# Tuning a minibinder against a HEAT repeat protein

The target is a HEAT repeat domain-containing protein from Gammaproteobacteria, possibly just one domain of it.

Target sequence: MTLEQAIANWDGKSASDIKEIYQRHCGTDSFTASLIKSLAPGDLQIGASWLLKHYLENNNTLDSDQLSAIYQSLSALGHWQARLHILQCIPMMPIGKPETKTVEGFLRSCLADSNKFIRAWAYNGFFELAMQYPEYRPETRQFFDMALRDEAPSVKARIRNIMQSSAYQKAFED

The starting binder, 65 residues long: MSKEFEKFKRDFKRIAKEKGEDEEDVEEFIDIVYLNFGWLDSEKYEKIIKLLEKMPFKILKKIFE

This is the structural model for those sequences.
Amino acid sequence: MTLEQAIANWDGKSASDIKEIYQRHCGTDSFTASLIKSLAPGDLQIGASWLLKHYLENNNTLDSDQLSAIYQSLSALGHWQARLHILQCIPMMPIGKPETKTVEGFLRSCLADSNKFIRAWAYNGFFELAMQYPEYRPETRQFFDMALRDEAPSVKARIRNIMQSSAYQKAFED
Amino acid sequence: MSKEFEKFKRDFKRIAKEKGEDEEDVEEFIDIVYLNFGWLDSEKYEKIIKLLEKMPFKILKKIFE
């Protein structure tokens, strides 16, 4: 069974089943290339983005061409689950200089999303962008200040966790 | 959301209700767990359930703040 067939057969709900798909396929040479291809519009992107997130969480890395391809796929992420998974990957995916405008645009659209989980991780994404590219720090600070007044409690909690980190305090010190 | 997270949510709400905790506060905490852990396996969810059984909810919330 190909990786794409396994993802297509996954019920979209069982974490144990998609972890088994990962364990069976993660050792193949084409694994990450197949995942990146499966970020195209359609139903495979939910499982593919989860598997990509899990790959990175297991201390694996992607090369610059793969990172660029993922960031070029952002506009294709129609499913909120796929958008969330990729947002959660950003801390583990260095943003190249050529991709900064694409990532910025994606993050801005996610800040306006009706889904509070998307918004929470979009704020996190702006933090990651601003850590790499200091020109984004003033606006990121402004977004955080507004969010602490206006956002849902769980989104505020995510932002407070970021602001309490040593990385934030070192880079954004008041 | 995963099947495992939905089970966690049901179990957490049941126990919190038995302890008399405010439903809205419980929902907000469950959202925070999802934001922090997402598609966690049952091991981490089980640990959080055990903590709710053993300590006041307001103390559990402080661990995640």

The site is mostly helical. It takes in the target's Trp10 to Lys19 stretch, nonpolar residues such as Trp50, Leu84, Phe117 and Trp121, the charged Lys116, and the helix carrying Pro153 to Arg158. Every structure and outcome here is a computer prediction, with no binding measured.

Each round alters the best design so far, called the parent. Changes are always in the binder.

## Round 1: D31F

D31F makes the design far less likely to bind, by the model. Asp31, in binder helix 2, forms a salt bridge with target Lys116 and rests against Phe117. Phenylalanine removes the charge and adds bulk, either of which may explain why the variant cannot be placed reliably.

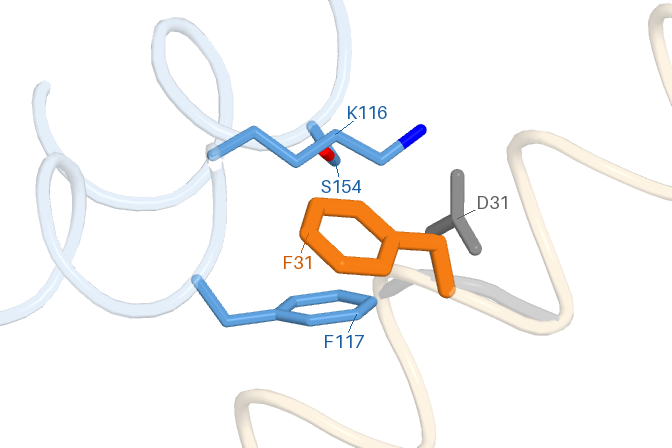
D31F overlaid on the parent's pose, with the old side chain gray, the new one orange, and target Lys116, Phe117 and Ser154 blue. In every panel, a dashed line is a polar contact in that particular model; a bond that most other predictions lack is treated as absent in the text.

## Round 2: K3Y

K3Y raises predicted affinity and is carried forward. Lys3, in helix 1, lies against target Lys13, their backbones hydrogen bonded. Tyrosine keeps both interactions, adds packing with target Asp11 and Ser14, and hydrogen bonds to Asp11. A broad ring with a polar tip seems to suit this loop.

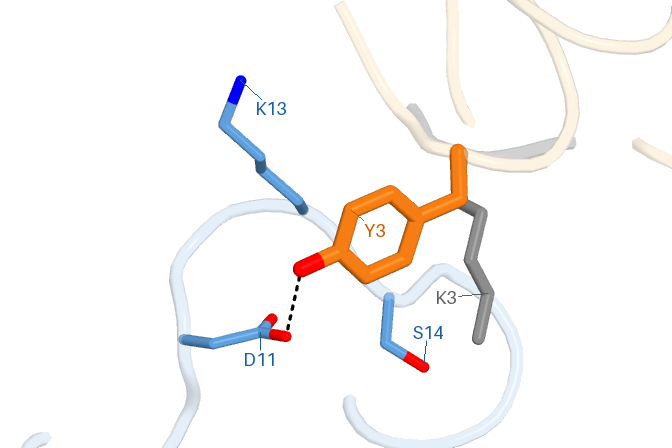
K3Y beside target Asp11, Lys13 and Ser14.

## Round 3: L35I and L40A

L35I with L40A gives a far better predicted binder, the new parent. In helix 2, Ile35 keeps leucine's packing against target Phe117, Ala120 and Ser154 and extends it to Trp121. Loop residue Ala40 gives up leucine's contacts with target Trp50 and Lys19 and only grazes Ala15.

Binder Trp39 now reaches that alanine, while binder Glu28 gains bonds to target Lys116 and Ser154. The binder may be seating more snugly, though neither change can be credited alone.

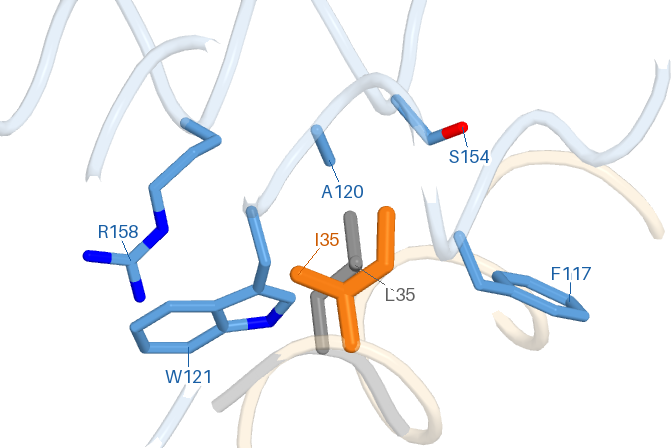
L35I among target Phe117, Ala120, Trp121 and Ser154.

## Round 4: E4D

With E4D, predicted affinity is far lower. Glu4, in helix 1, sits against target Ala15 and hydrogen bonds to the backbone of Ala15 and Ser16. The variant finds no dependable pose. Aspartate keeps the charge but is one carbon shorter, suggesting that reach matters.

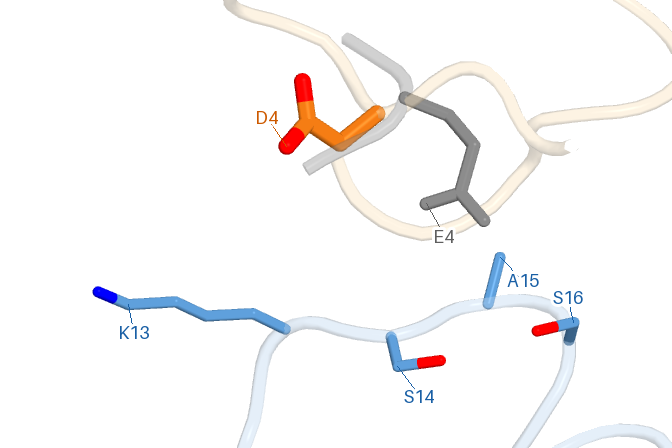
E4D near target Ala15 and Ser16.

## Round 5: E4G and E28M

Together, E4G and E28M are predicted to be very harmful. Glycine has no side chain to reach the target backbone, and methionine cannot reproduce the salt bridge from Glu28, in helix 2, to target Lys116. Either loss could contribute, and the binder's placement is uncertain.

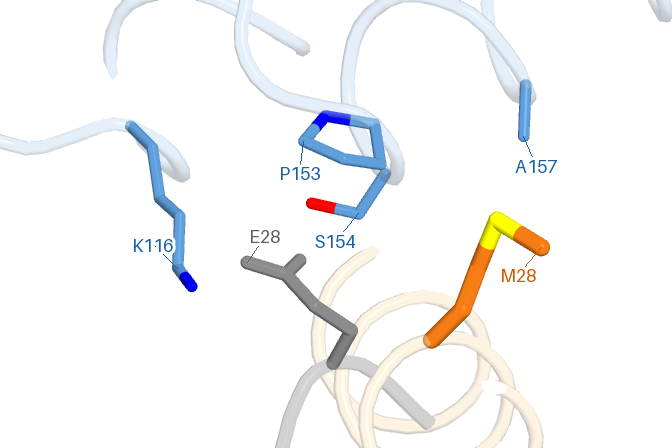
E28M near target Lys116, Pro153 and Ser154.

## Round 6: E4L and E28R

E4L plus E28R yields a much poorer predicted binder. The model settles on no clear arrangement. Leucine's side chain cannot make Glu4's hydrogen bonds, and arginine may repel target Lys116.

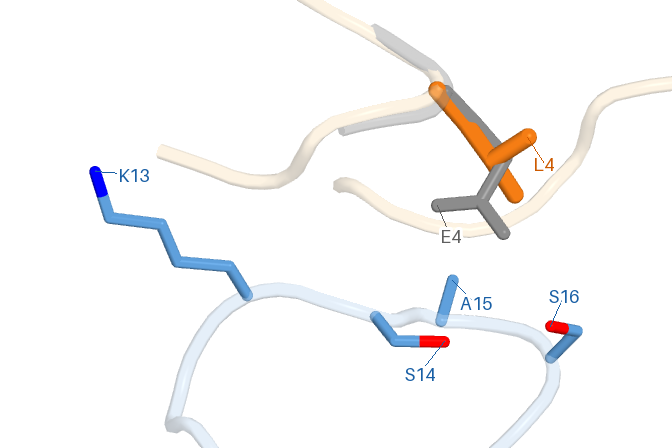
E4L overlaid on the parent's pose, by target Ala15 and Ser16.

## Round 7: E4N and I35Y

The model finds binding far less likely with E4N and I35Y. Asparagine may fall short of the target backbone, and tyrosine may crowd the space Ile35 fills by target Phe117 and Trp121. Without a trustworthy pose, both remain guesses.

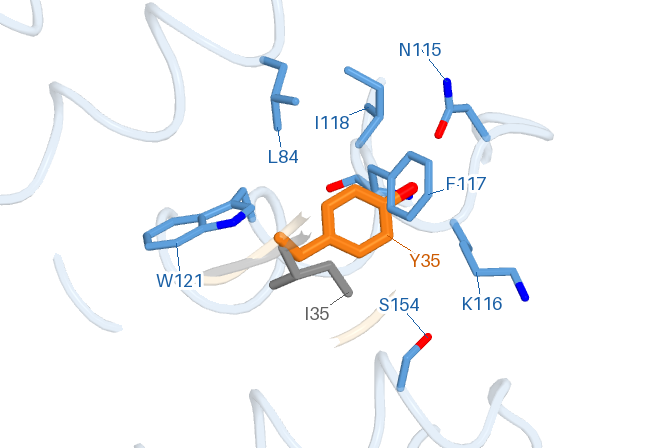
I35Y overlaid on the parent's pose, among target Leu84, Phe117, Trp121 and Ser154.

## Round 8: E28K and D41F

Predicted affinity falls with E28K and D41F. Lys28 still touches target Pro153 but loses the bonds to Lys116 and Ser154. In the binder's loop, Asp41 only brushes target Lys19, whereas Phe41 lies against Ala15, Lys19, Trp50 and His54. The extra packing does not rescue the pair, perhaps because the charge reversal at position 28 costs more.

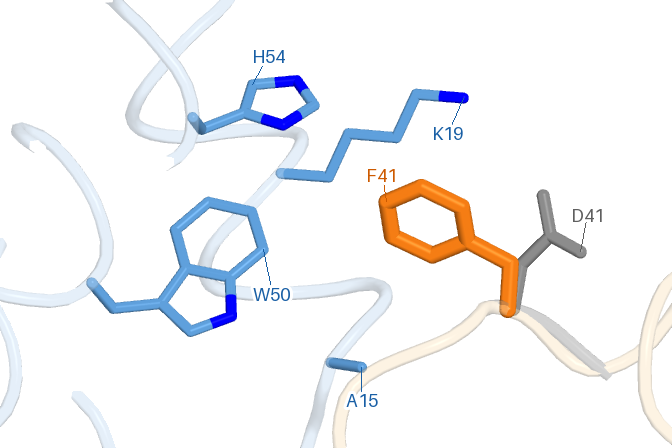
D41F beside target Ala15, Lys19, Trp50 and His54.

## Round 9: A40G

A40G is predicted to be harmful. Both residues merely skim target Ala15, but neighbouring binder Trp39 loses its hydrogen bond to target His85. Glycine's flexibility may loosen the loop that positions the tryptophan.

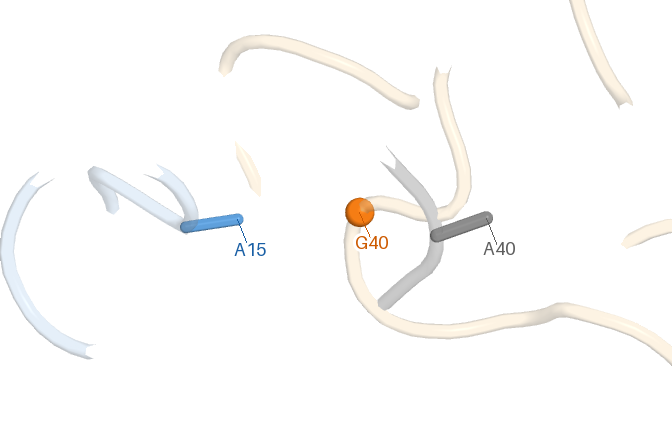
A40G next to target Ala15.

## Round 10: E65A

E65A leaves predicted affinity about the same, and the parent stays. The binder's last residue has only glancing contact with target Asn161 and Gln164, and alanine still grazes Asn161, so little seems to be at stake.

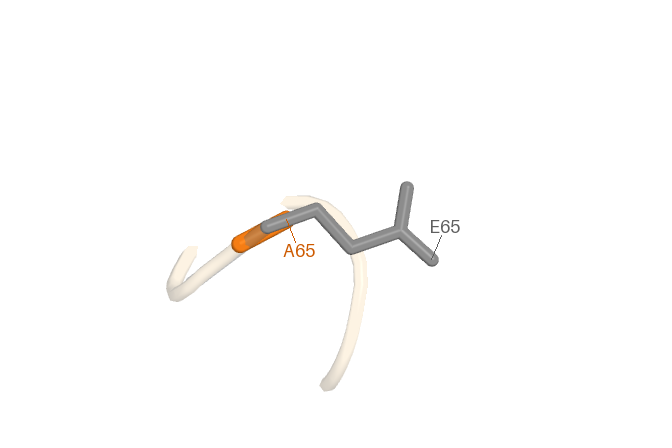
E65A, with no target residue near enough to draw.

## Round 11: E28F, I32Y and I35R

E28F, I32Y and I35R make a far poorer predicted binder. In the parent, these helix 2 residues cover target Phe117, Trp121, Pro153, Ser154 and Ala157. The variant has no reliable placement, plausibly because three larger side chains crowd this face and one brings charge into a nonpolar patch.

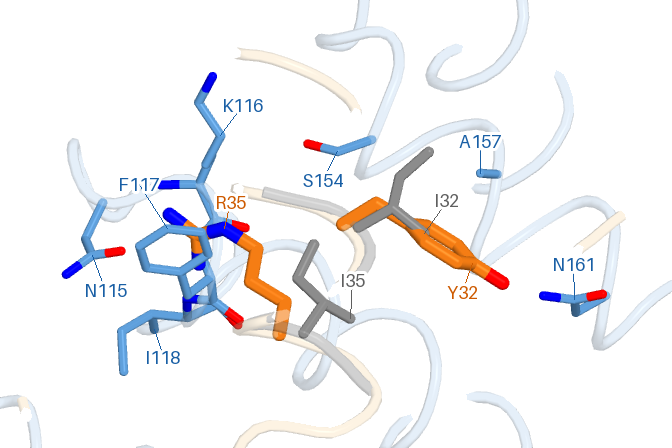
I35R and I32Y overlaid on the parent's pose, near target Phe117, Ser154 and Ala157.

## Round 12: E4L, E28T and F64Q

Combining E4L, E28T and F64Q lowers predicted affinity sharply. Leu4 loses the hydrogen bonds to the target backbone, and binder Tyr3 loses its own to target Asp11 and Lys13, suggesting that Glu4 helps hold its neighbour in place. Thr28 retains only target Pro153. Position 64, in helix 4, has no lasting target contact either way.

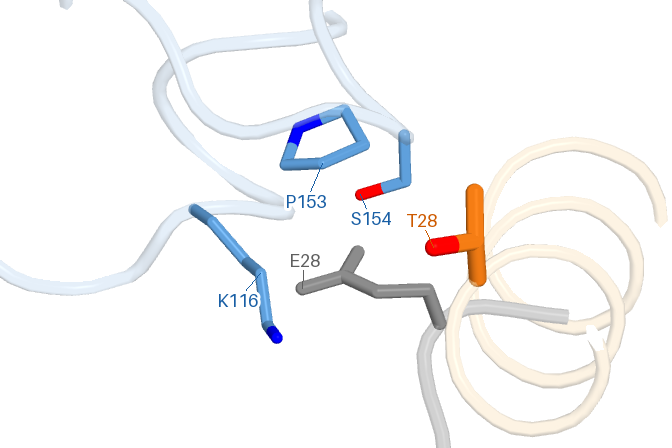
E28T near target Lys116, Pro153 and Ser154.

## Round 13: E28D, I32V and F64Y

Combining E28D, I32V and F64Y raises predicted affinity, and all three enter the parent. Asp28 keeps target Pro153 but drops the bonds to Lys116 and Ser154. Val32 keeps target Ser154 but loses Ala157, and Tyr64 makes no stable contact. The contacts do not explain the gain, though they suggest that the salt bridge from position 28 is dispensable.

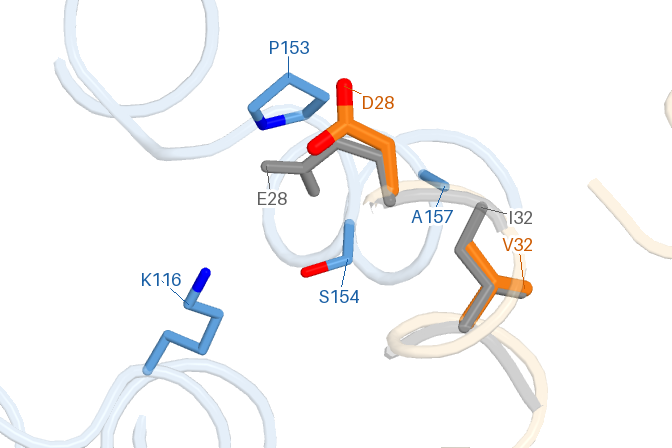
E28D and I32V by target Lys116, Pro153, Ser154 and Ala157.

## Round 14: N36D

N36D is predicted to be harmless but no improvement, so it is not kept. This helix 2 position trades a hydrogen bond with target Arg158 for a salt bridge. The cost of stripping water from the new charge may offset the attraction.

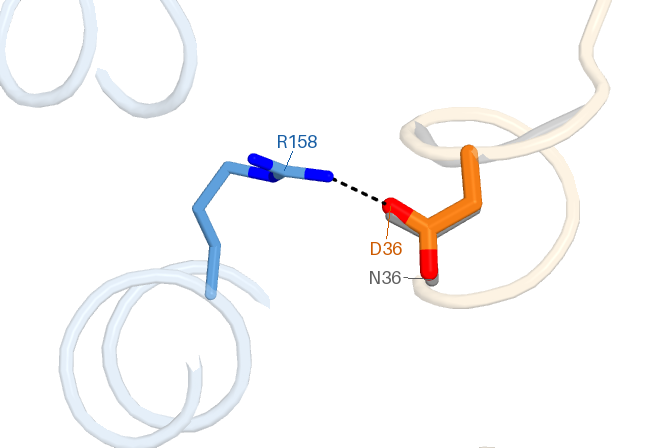
N36D beside target Arg158.

## Round 15: V32Q, I35V and W39F

With V32Q, I35V and W39F, the design is less likely to bind, by the model. Gln32 shifts from target Ser154 to Ala157, Val35 also loses Ser154, and binder Tyr34 leaves target Leu84. Phe39 keeps tryptophan's partners, adding target Ser14, Ile18 and a backbone hydrogen bond to Trp50. Thinner packing along helix 2 may be responsible, but the changes are not separated.

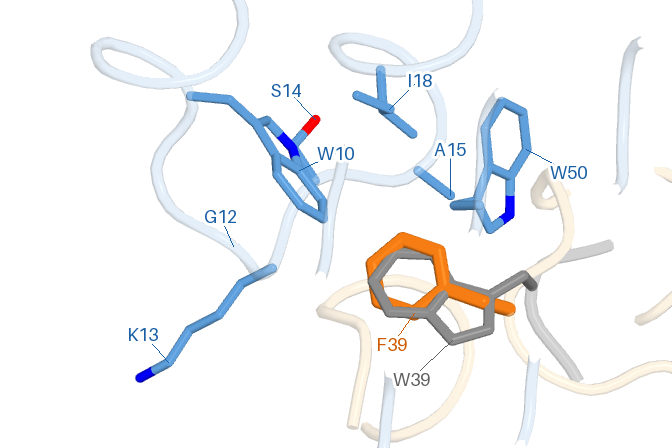
W39F among target Trp10, Lys13, Ile18 and Trp50.

## Round 16: E4Q, Y34F and A40E

E4Q, Y34F and A40E produce a poorer predicted binder. Gln4 holds on to target Ala15 but loses the Ser16 hydrogen bond. Phe34, in helix 2, keeps target Leu84 and Phe117 and adds Trp80, while Glu40, like alanine, scarcely meets target Ala15. Losing the charge at position 4 is one plausible cause.

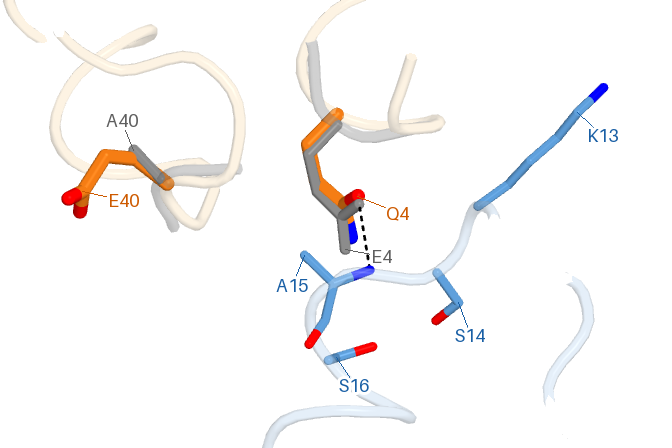
E4Q and A40E near target Ala15 and Ser16.

## Round 17: S2D

Predicted affinity is essentially unchanged by S2D, which is not adopted. Ser2, just before helix 1, grazes target Lys13 and Ala15, and aspartate grazes only Lys13. Surprisingly, binder Glu4 loses its contacts with target Ala15 and Ser16 at no evident cost, so those contacts may not be its whole contribution.

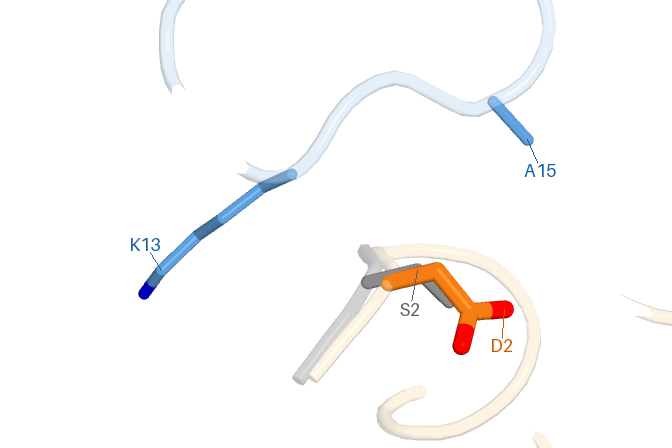
S2D beside target Lys13 and Ala15.

## Round 18: E4T

E4T is predicted to be very harmful. Threonine loses the hydrogen bonds to target Ala15 and Ser16 and just brushes Lys13. Binder Met1 and Tyr3 also let go of target Phe117 and Asp11, respectively, although binder Ala40 gains target Trp50. A short, neutral residue here appears to unsettle the binder's whole N-terminus.

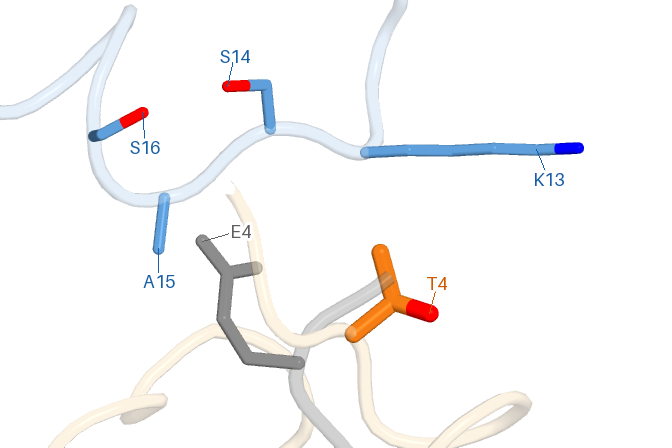
E4T near target Lys13, Ala15 and Ser16.

## Round 19: S2E, D28S and D31L

S2E, D28S and D31L leave the design far less likely to bind, by the model. No convincing pose emerges. As in round 1, the acid that pairs with target Lys116 becomes nonpolar, which makes D31L a suspect, though the other changes may contribute.

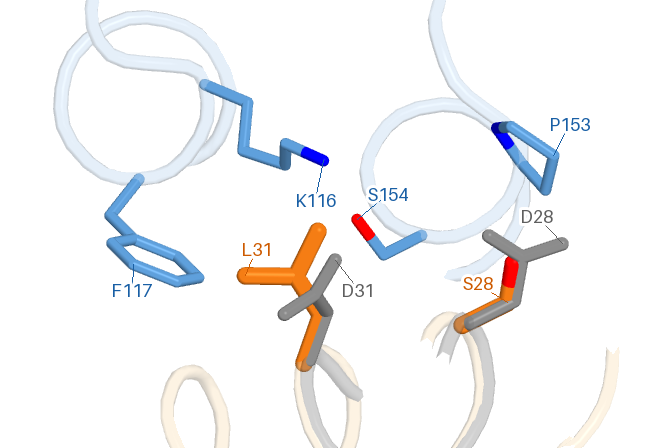
D31L and D28S overlaid on the parent's pose, by target Lys116, Phe117, Pro153 and Ser154.

## What this target wants

The best design comes from round 13 and carries K3Y, E28D, I32V, L35I, L40A and F64Y. It is a far better predicted binder than the start, with a confidently modelled interface.

Final sequence: MSYEFEKFKRDFKRIAKEKGEDEEDVEDFIDVVYINFGWADSEKYEKIIKLLEKMPFKILKKIYE

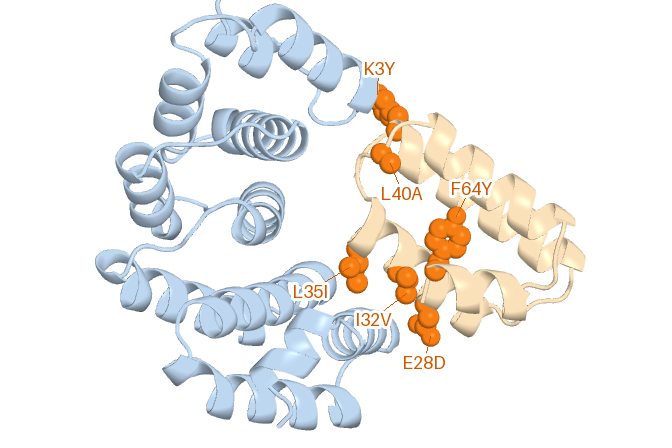
The final complex, with the target pale blue, the binder pale orange and side chains that differ from the start as orange spheres.

On the binder's first helix, the predictions favor tyrosine at position 3, against the target's Asp11 to Ser14 loop, and a long acidic side chain at 4. Every variant replacing Glu4 fares worse, even with aspartate.

Along helix 2, they favor Asp31 opposite target Lys116, and a branched nonpolar Ile35 against target Phe117 and Trp121, with aromatic Tyr34 alongside. Either asparagine or aspartate at 36 suits target Arg158. Compact Asp28 and Val32 are supported only as a set with Tyr64. In the following loop, the best design sets Trp39 against target Trp10 and Trp50, keeps a small Ala40, and pairs Asp41 with target Lys19.

The predictions argue against nonpolar residues at 31 and glycine at 40, and, less directly, against positive charge at 28 or bulky residues at 32 and 35.